The surface that this binder covers lies on the bacterial integration host factor subunit beta, where a loop leads into a helix that offers greasy side chains beside an acidic one. The protein is one half of a heterodimer that binds and sharply bends DNA. The binder is a nanobody, a single antibody domain that reaches its target mainly through three loops, CDR1, CDR2 and CDR3. Structures and binding outcomes alike are computed here, not measured.

Target, integration host factor subunit beta: MNKSDLIETVGKHLPNLSTRDVEVIVNTIFDSMTEALAKDERIEIRGFGSFEVRVRKPRKGRNPKTGAPVDVEEHRVPFFKTGRELREMVNNG
Starting nanobody: QVQLVESGGGLVQAGGSLRLSCAASGSISNPIRMGWYRQAPGKQRELVAAIYLSIRTVYADSVKGRFTLSRDNAKNTVYLQMNSLKPEDTAVYYCNVASRGDYWGQGTQVTVSS

Structure prediction before any mutation:
Amino acid sequence: MNKSDLIETVGKHLPNLSTRDVEVIVNTIFDSMTEALAKDERIEIRGFGSFEVRVRKPRKGRNPKTGAPVDVEEHRVPFFKTGRELREMVNNG
Amino acid sequence: QVQLVESGGGLVQAGGSLRLSCAASGSISNPIRMGWYRQAPGKQRELVAAIYLSIRTVYADSVKGRFTLSRDNAKNTVYLQMNSLKPEDTAVYYCNVASRGDYWGQGTQVTVSS
């Protein structure tokens, strides 16, 4: 499922909104989440999970194309932590 | 029920400015879309400017940089500031609120003379 598939699926549940309206809404949701994470804010969605930024320590790495050694500096990554209801739905519904 | 009342339309010279107002009576809880559409004679109604989820404002390409949508939550009112008006902006302008229902104002005429 890609973003356009999601927009189509959501639009089926909102017959009074155009495809363009639904696209704007979906983009607004993900852009708002991106902006929150960029500000080091946590996102909690009850029944689904939470998003936060985590810091990864410096390490020795490899260039994936050449295999050459590369120093990987400290960096920030978005992290998703599943909620209880989501884990239950994935395992036994 | 929501009632929308537009004001601020009229006749203006090209290059001039107008400010449209739309006051909503009744309860508007968490609107999906609030804004302005316009319809020129013989044309389909088109989006001019709208705010989605009280977060994202979208403008038609033909009005970007000239029109500004704003909103006063305390007064339950949405505004359209229209600057550098052109004859092609001549149309009936309609206030729109999409929420539980889809609500439209009666329209206000904007006429831009050359």
């Amino acid at each position: 499922m890609n973003k356009s598939d999601l927009i189509e699926t959501v639009g089926k549940h909102l017959p009074n909104l155009s495809t363009r309206d639904v696209e704007v809404i979906v983009n607004t949701i993900f852009d708002s989440m991106t902006e929150a994470l960029a500000k080091d804010e946590r996102i909690e969605i009850r029944g689904f999970g939470s998003f936060e930024v985590r810091v990864r320590k410096p390490r020795k790495g490899r260039n994936p194309k050449t295999g050459a050694p590369v120093d990987v500096e400290e960096h920030r990554v978005p992290f998703f932590k599943t909620g209880r209801e989501l884990r239950e739905m994935v395992n036994n519904g | 029920q929501v009632q929308l009342v537009e004001s601020g339309g009229g006749l203006v010279q090209a290059g001039g400015s107008l400010r449209l107002s739309c006051a909503a009576s009744g309860s508007i809880s968490n609107p999906i879309r609030m804004g302005w559409y316009r319809q020129a004679p013989g044309k389909q109604r088109e989006l001019v400017a709208a705010i989605y989820l009280s977060i994202r404002t979208v403008y038609a390409d033909s009005v970007k940089g000239r029109f500004t949508l704003s909103r006063d939550n305390a007064k339950n009112t949405v505004y359209l500031q229209m600057n550098s008006l052109k004859p092609e902006d001549t149309a009936v302008y309609y206030c729109n609120v999409a929420s539980r229902g889809d609500y439209w104002g009666q329209g206000t005429q904007v006429t831009v003379s050359s």

Residues are numbered sequentially along each chain as shown, not by an antibody numbering scheme. In the starting model, binder CDR1 places I32 against target L17 and I25, while its neighbor R33 packs against target D21 and forms a salt bridge with it. CDR2 supplies the rest. Binder Y52 hydrogen-bonds to D21 and packs on D21 and V24; L53 sits on I25 and T28; I55 rests on T28; R56 packs on T28 and pairs with the acidic D31; and V58 packs on V24. The starting design is the first incumbent, and each candidate below carries one replacement made in the incumbent of that moment.

The first candidate carries L53F, in CDR2. Following L53F, the binder–target complex shows severely impaired binding in the prediction, and the incumbent stays. L53 packs on target I25 and T28, a small patch that is part greasy, part polar. With F53 the model no longer settles on a reliable placement, so no new contacts can be read. Phenylalanine is also hydrophobic, but it is bulkier and rigidly aromatic, and the likely problem is that this space does not accommodate it.

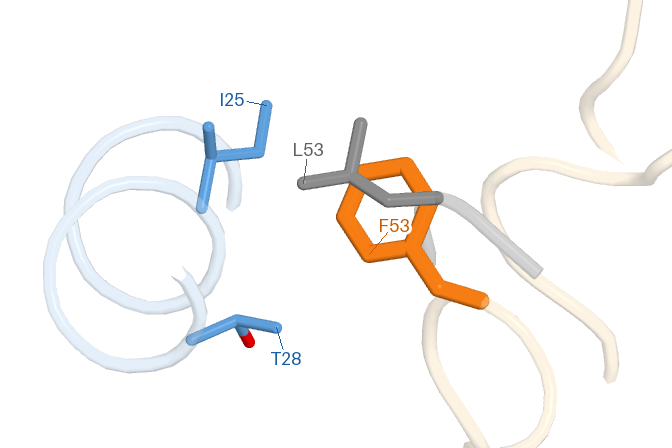
Close-up of L53F, with the old side chain in gray, the new one in orange and target residues I25 and T28 in blue. In every panel, a dashed line is a polar contact in that particular model; a bond that most other predictions lack is treated as absent in the text.

The next candidate carries Y52P, also in CDR2. Binding to the target under Y52P is predicted to be greatly impaired, and the replacement is dropped. Y52 hydrogen-bonds to target D21 and packs on D21 and V24. Proline has neither a hydroxyl nor an aromatic ring, so it cannot reproduce that combination, which probably contributes to the loss. The predicted complex has no dependable arrangement from which to say more.

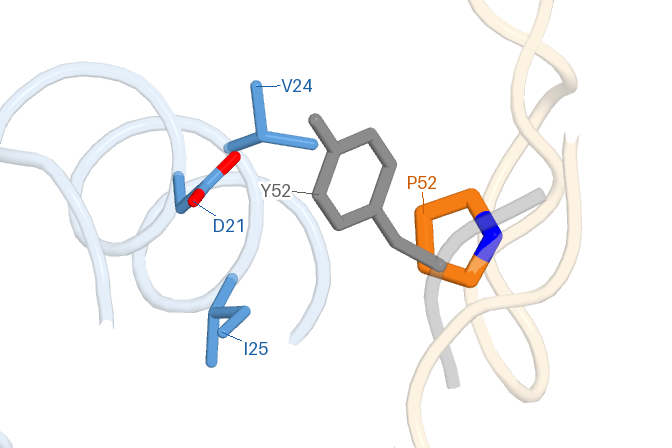
Close-up of Y52P, with the variant laid onto the earlier design's pose beside target residues D21, V24 and I25.

Attention moves to CDR3 with G101H. Put simply, G101H makes this binder stick to the target more tightly, as far as the prediction goes, and the candidate becomes the incumbent. G101 has no lasting contact with the target. H101 only grazes target N16, but the backbone of nearby binder residue S99 now hydrogen-bonds to that same N16. The gain may therefore owe more to how the loop settles against polar N16 than to the histidine side chain's own slight touch.

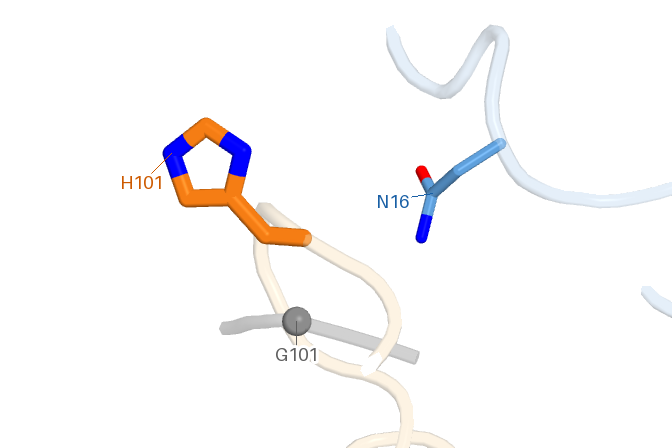
Close-up of G101H, with target residue N16 drawn.

With H101 in place, a candidate carries S99D in CDR3. Following S99D, the binder–target complex shows essentially unchanged binding in the model, and the incumbent is kept. The hydrogen bond from S99 to target N16 is made by the backbone, and the backbone of D99 makes it too. Aspartate adds a negative charge, but its side chain has no listed partner on the target, which fits the neutral result.

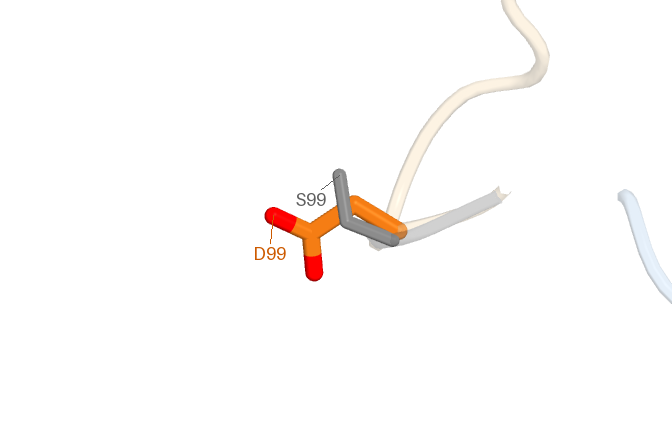
Close-up of S99D, in which no target residue lies close enough to be drawn.

I32V trims a side chain in CDR1. Binding to the target under I32V is preserved, according to the prediction, and I32 remains in the incumbent. I32 packs on target L17 and I25, and V32 packs on the same two residues. Valine is slightly smaller but equally greasy and still branched, so it plausibly serves this hydrophobic patch about as well.

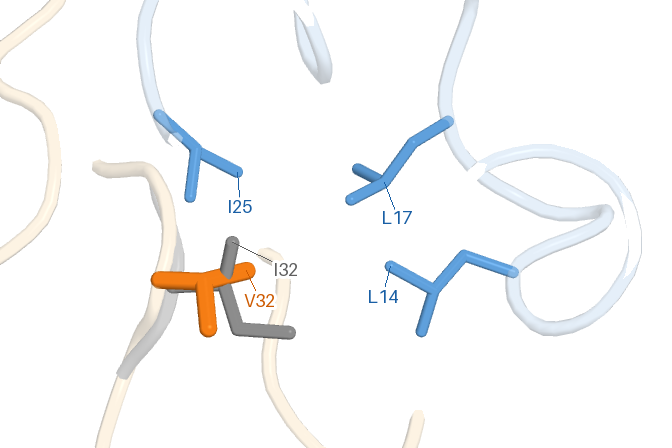
Close-up of I32V, with target residues L14, L17 and I25 drawn.

H101R revisits the CDR3 position that now holds histidine. Put simply, H101R makes this binder stick to the target just as before, by the model's estimate, and H101 stays. Both side chains make only a passing contact with target N16. Arginine is longer and carries a full positive charge, yet it gains no salt bridge here, so its extra reach and charge appear to find little use.

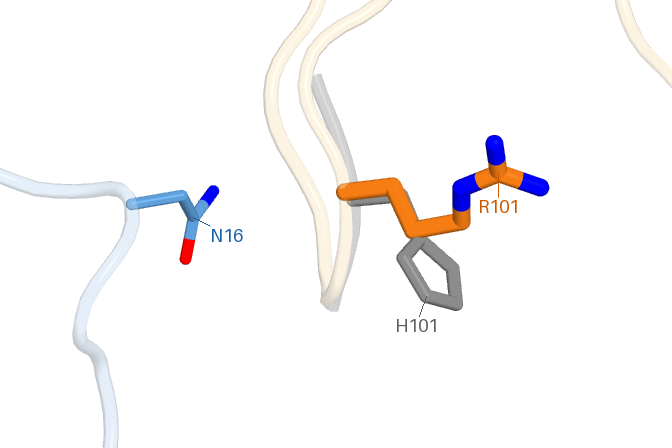
Close-up of H101R, with target residue N16 drawn.

R56K exchanges one positively charged CDR2 side chain for another. Following R56K, the binder–target complex shows improved predicted binding, and K56 enters the incumbent alongside H101. R56 packs on target T28 and forms a salt bridge with D31; K56 keeps the packing, but the salt bridge is no longer seen. The loss of an ionic contact would not ordinarily be expected to help, so the contacts do not explain this gain.

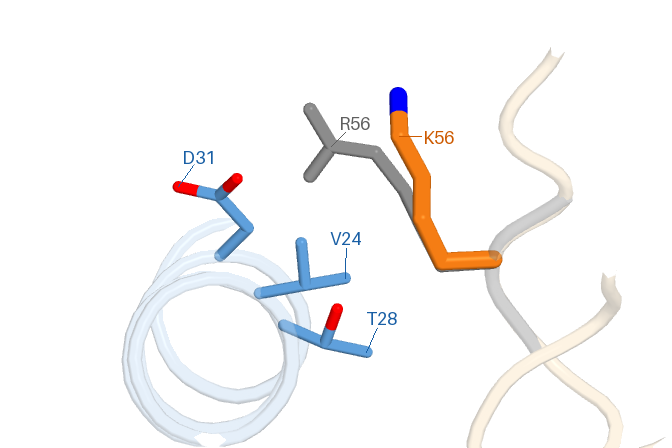
Close-up of R56K, with target residues V24, T28 and D31 drawn.

In CDR1, R33G removes an entire charged side chain. Binding to the target under R33G is predicted to be badly impaired, and R33 is retained. R33 packs on target D21 and forms a salt bridge with it. Glycine has no side chain with which to do either, and the model finds no trustworthy placement for the variant. The simplest inference is that acidic D21 is left without its positive partner.

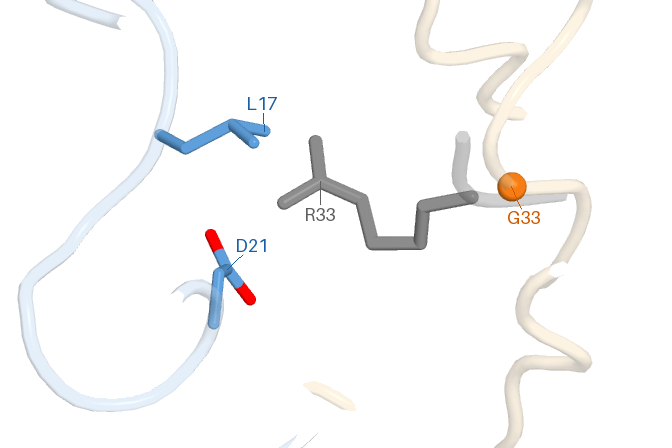
Close-up of R33G, with the variant laid onto the earlier design's pose beside target residues L17 and D21.

S99D returns, this time in an incumbent that carries K56 as well as H101. Put simply, S99D makes this binder stick to the target just as before, again only as a prediction, and S99 stays. The backbone hydrogen bond to target N16 is present with either residue. The added carboxylate still has no listed target contact, so the change in CDR2 does not seem to alter what this position tolerates.

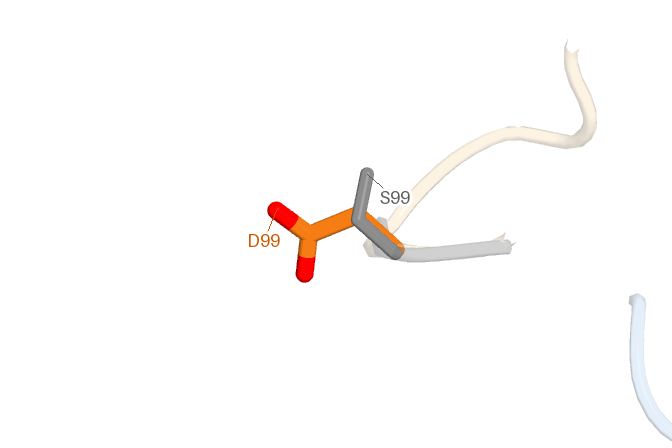
Close-up of S99D in the later incumbent, in which no target residue lies close enough to be drawn.

I55V shortens a greasy side chain in CDR2. Following I55V, the binder–target complex shows impaired binding in the prediction, and I55 is kept. I55 packs on target T28, and V55 still does. Elsewhere in the loop, however, binder V58 loses its packing on target V24. Valine offers less hydrophobic surface than isoleucine, which may loosen the modelled fit of CDR2 on the helix even though the direct contact survives.

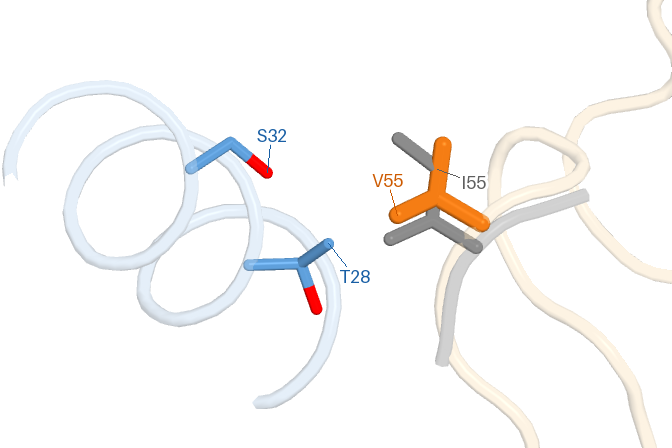
Close-up of I55V, with target residues T28 and S32 drawn.

I32L keeps the CDR1 side chain the same size but changes its branching. Binding to the target under I32L is improved in the model, so L32 joins H101 and K56 in the incumbent. I32 packs on target L17 and I25; L32 keeps L17 and exchanges I25 for L14, moving toward the loop. Binder V58 also loses its packing on V24. The more flexible leucine probably suits the pair of target leucines, and that benefit seems to outweigh the contact lost in CDR2.

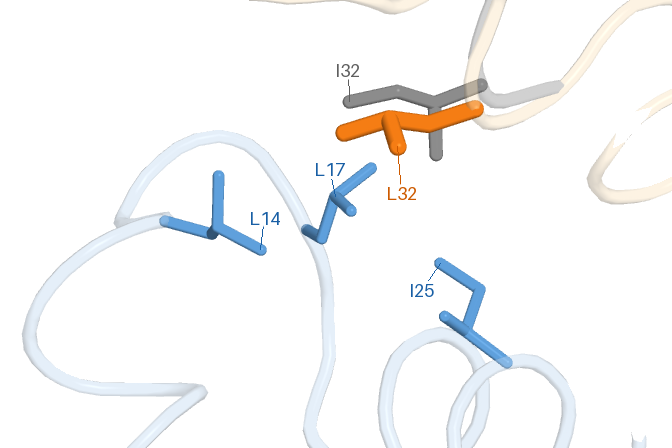
Close-up of I32L, with target residues L14, L17 and I25 drawn.

M34V lies two positions further along, at the end of CDR1. Put simply, M34V makes this binder stick to the target just as before, in the prediction's terms, and M34 stays. Neither methionine nor valine has a lasting contact with the target. Both are uncharged and hydrophobic, so a neutral result at a position away from the contact surface is unsurprising.

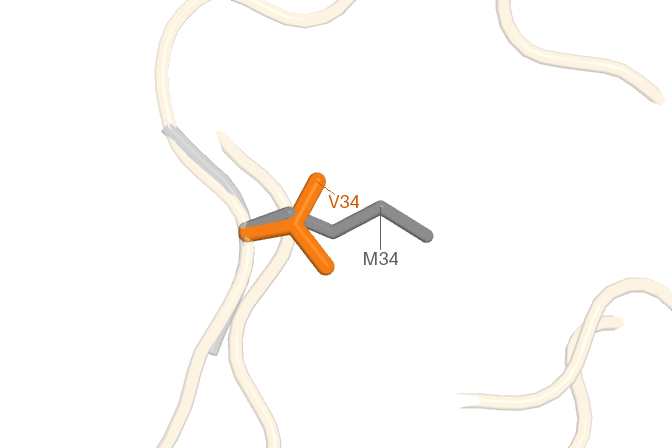
Close-up of M34V, in which no target residue lies close enough to be drawn.

Y52H returns to the CDR2 tyrosine. Following Y52H, the binder–target complex shows severely impaired binding by the model's reckoning, and Y52 remains. In this incumbent Y52 hydrogen-bonds to target D21 and packs on D21, V24 and I25. H52 is modelled with every one of those contacts, and binder V58 even regains its packing on V24. The contact pattern therefore does not account for so large a loss.

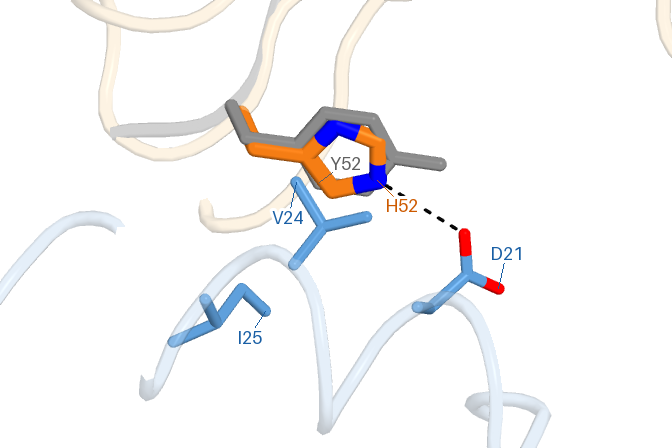
Close-up of Y52H, with target residues D21, V24 and I25 drawn.

S99P places proline in CDR3. Binding to the target under S99P is predicted to be impaired, and the incumbent is unchanged. The backbone hydrogen bond between S99 and target N16 disappears, leaving P99 with only a marginal touch on that residue. Proline restricts the backbone in a way that serine does not, a likely reason for the lost bond and the poorer result.

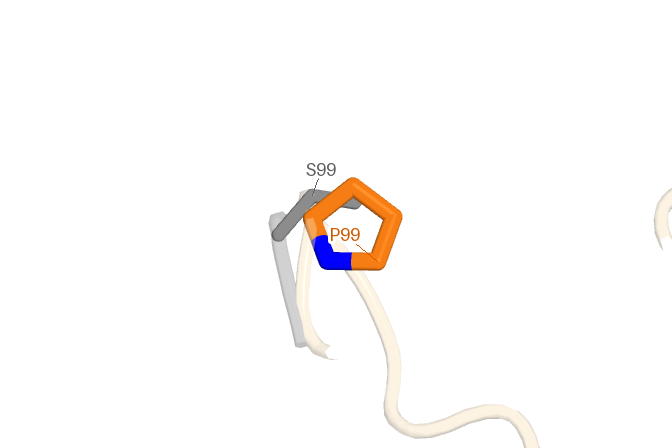
Close-up of S99P, in which no target residue lies close enough to be drawn.

S99Y puts a large aromatic side chain at the same place. Put simply, S99Y makes this binder stick to the target far less tightly, if the prediction holds, and S99 is retained. Here too the backbone hydrogen bond to target N16 is lost, and Y99 makes only glancing contact with N16. Tyrosine is much bulkier than serine, and its size probably disturbs the close approach of the loop.

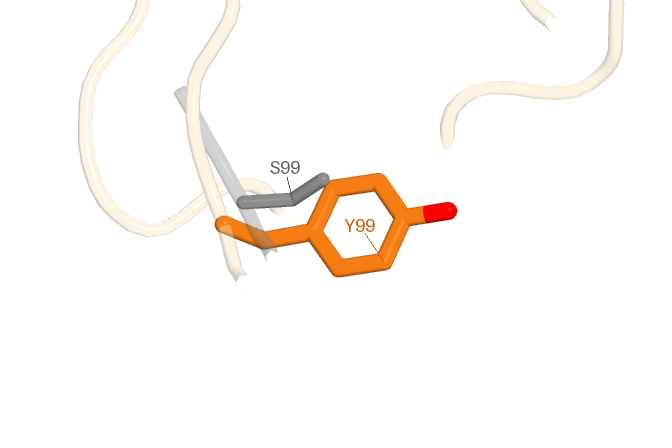
Close-up of S99Y, in which no target residue lies close enough to be drawn.

Y52F removes just the hydroxyl from the CDR2 tyrosine. Following Y52F, the binder–target complex shows impaired binding in the model, and Y52 stays. F52 still packs on target D21, V24 and I25, but the hydrogen bond to D21 is gone. Binder R33 also stops packing on D21, although V58 regains V24. Phenylalanine keeps the aromatic ring, so the missing polar group is the likeliest source of the loss.

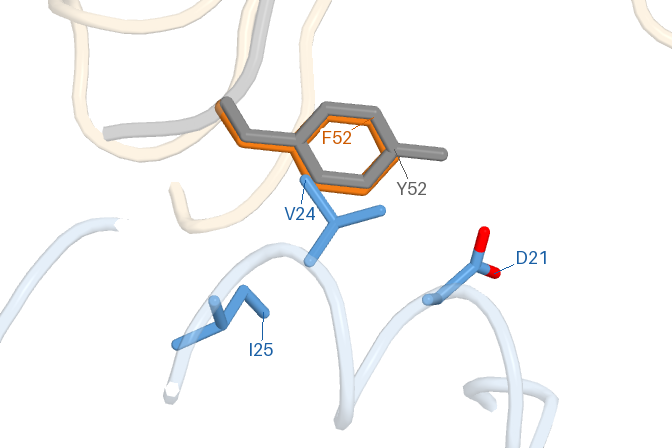
Close-up of Y52F, with target residues D21, V24 and I25 drawn.

Y52I replaces the tyrosine with a branched aliphatic residue. Binding to the target under Y52I is predicted to be heavily impaired, and the candidate is set aside. Isoleucine is greasy enough for target V24 and I25, but it has neither the ring nor the hydroxyl that Y52 brings to D21. That double absence may explain the result, though the model gives no firm position for I52 against the target.

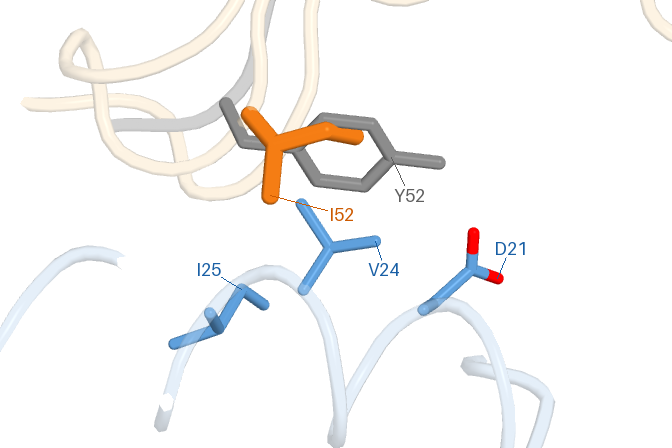
Close-up of Y52I, with the variant laid onto the earlier design's pose beside target residues D21, V24 and I25.

A98L enlarges a small side chain at the start of CDR3. Put simply, A98L makes this binder stick to the target much less tightly in the prediction, and A98 stays. A98 lightly touches target N16 and L17, whereas L98 packs on L17. Around it, binder L32 loses its packing on L14, and the hydrogen bonds that S99 and D102 make to N16 both vanish. The bulk of leucine probably displaces these neighbors, costing more than its own greasy contact returns.

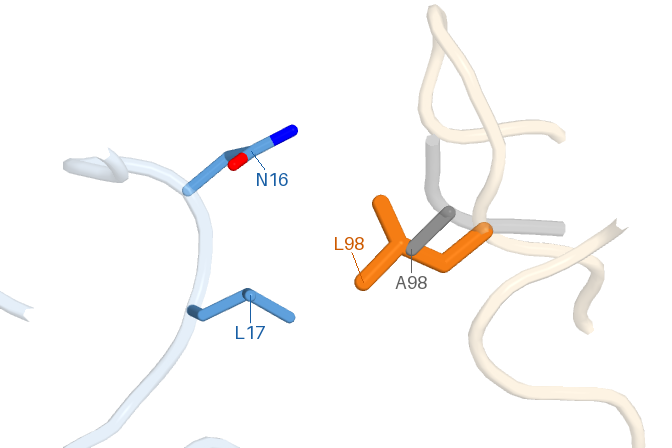
Close-up of A98L, with target residues N16 and L17 drawn.

The overall best design is thus the incumbent carrying G101H, R56K and I32L, predicted to bind far better than the starting nanobody, through an interface modelled with moderate confidence.

Final nanobody: QVQLVESGGGLVQAGGSLRLSCAASGSISNPLRMGWYRQAPGKQRELVAAIYLSIKTVYADSVKGRFTLSRDNAKNTVYLQMNSLKPEDTAVYYCNVASRHDYWGQGTQVTVSS

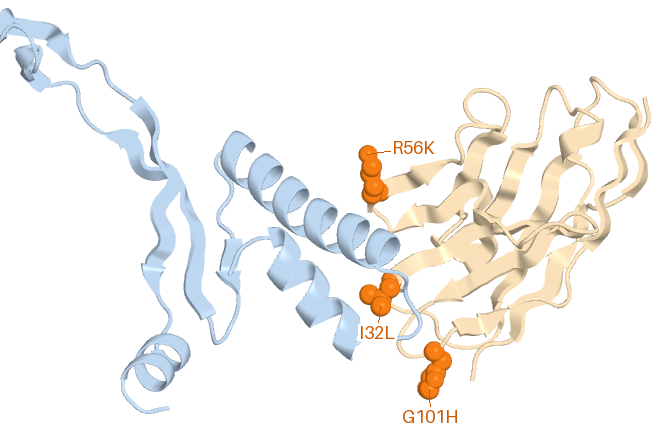
The whole final complex, with the target in pale blue, the binder in pale orange and the side chains that differ from the start shown as orange spheres.

What this target wants from a binder, so far as the predictions show, is a greasy surface with a few well-placed polar contacts. Target D21 is the polar center. The predictions favor keeping arginine at binder position 33, where glycine is the only alternative tried, and tyrosine at 52, where proline, histidine, phenylalanine and isoleucine are all predicted to fare worse. The result for phenylalanine points to the value of the hydroxyl; that for histidine shows that matching the listed contacts is not enough.

Around D21, the helix and the loop before it call for aliphatic side chains of the right size. At position 32, leucine is favored and sits against target L14 and L17, while isoleucine and valine are predicted to be about equivalent to each other. Leucine at 53 is favored over phenylalanine, and isoleucine at 55 over valine. At 56, lysine is favored over arginine, for reasons the contacts leave open.

CDR3 needs to approach target N16 closely. Position 99 accepts serine or aspartate, which both keep the backbone hydrogen bond, while proline and tyrosine lose it. Alanine at 98 is favored over leucine. Histidine at 101 is favored over glycine, and arginine does about as well as histidine, so no special role for the histidine ring is evident. Position 34 accepts methionine or valine. The main things to avoid, on these predictions, are bulk at 53, 98 and 99, proline at 52 or 99, and any replacement that strips D21 of its polar partners.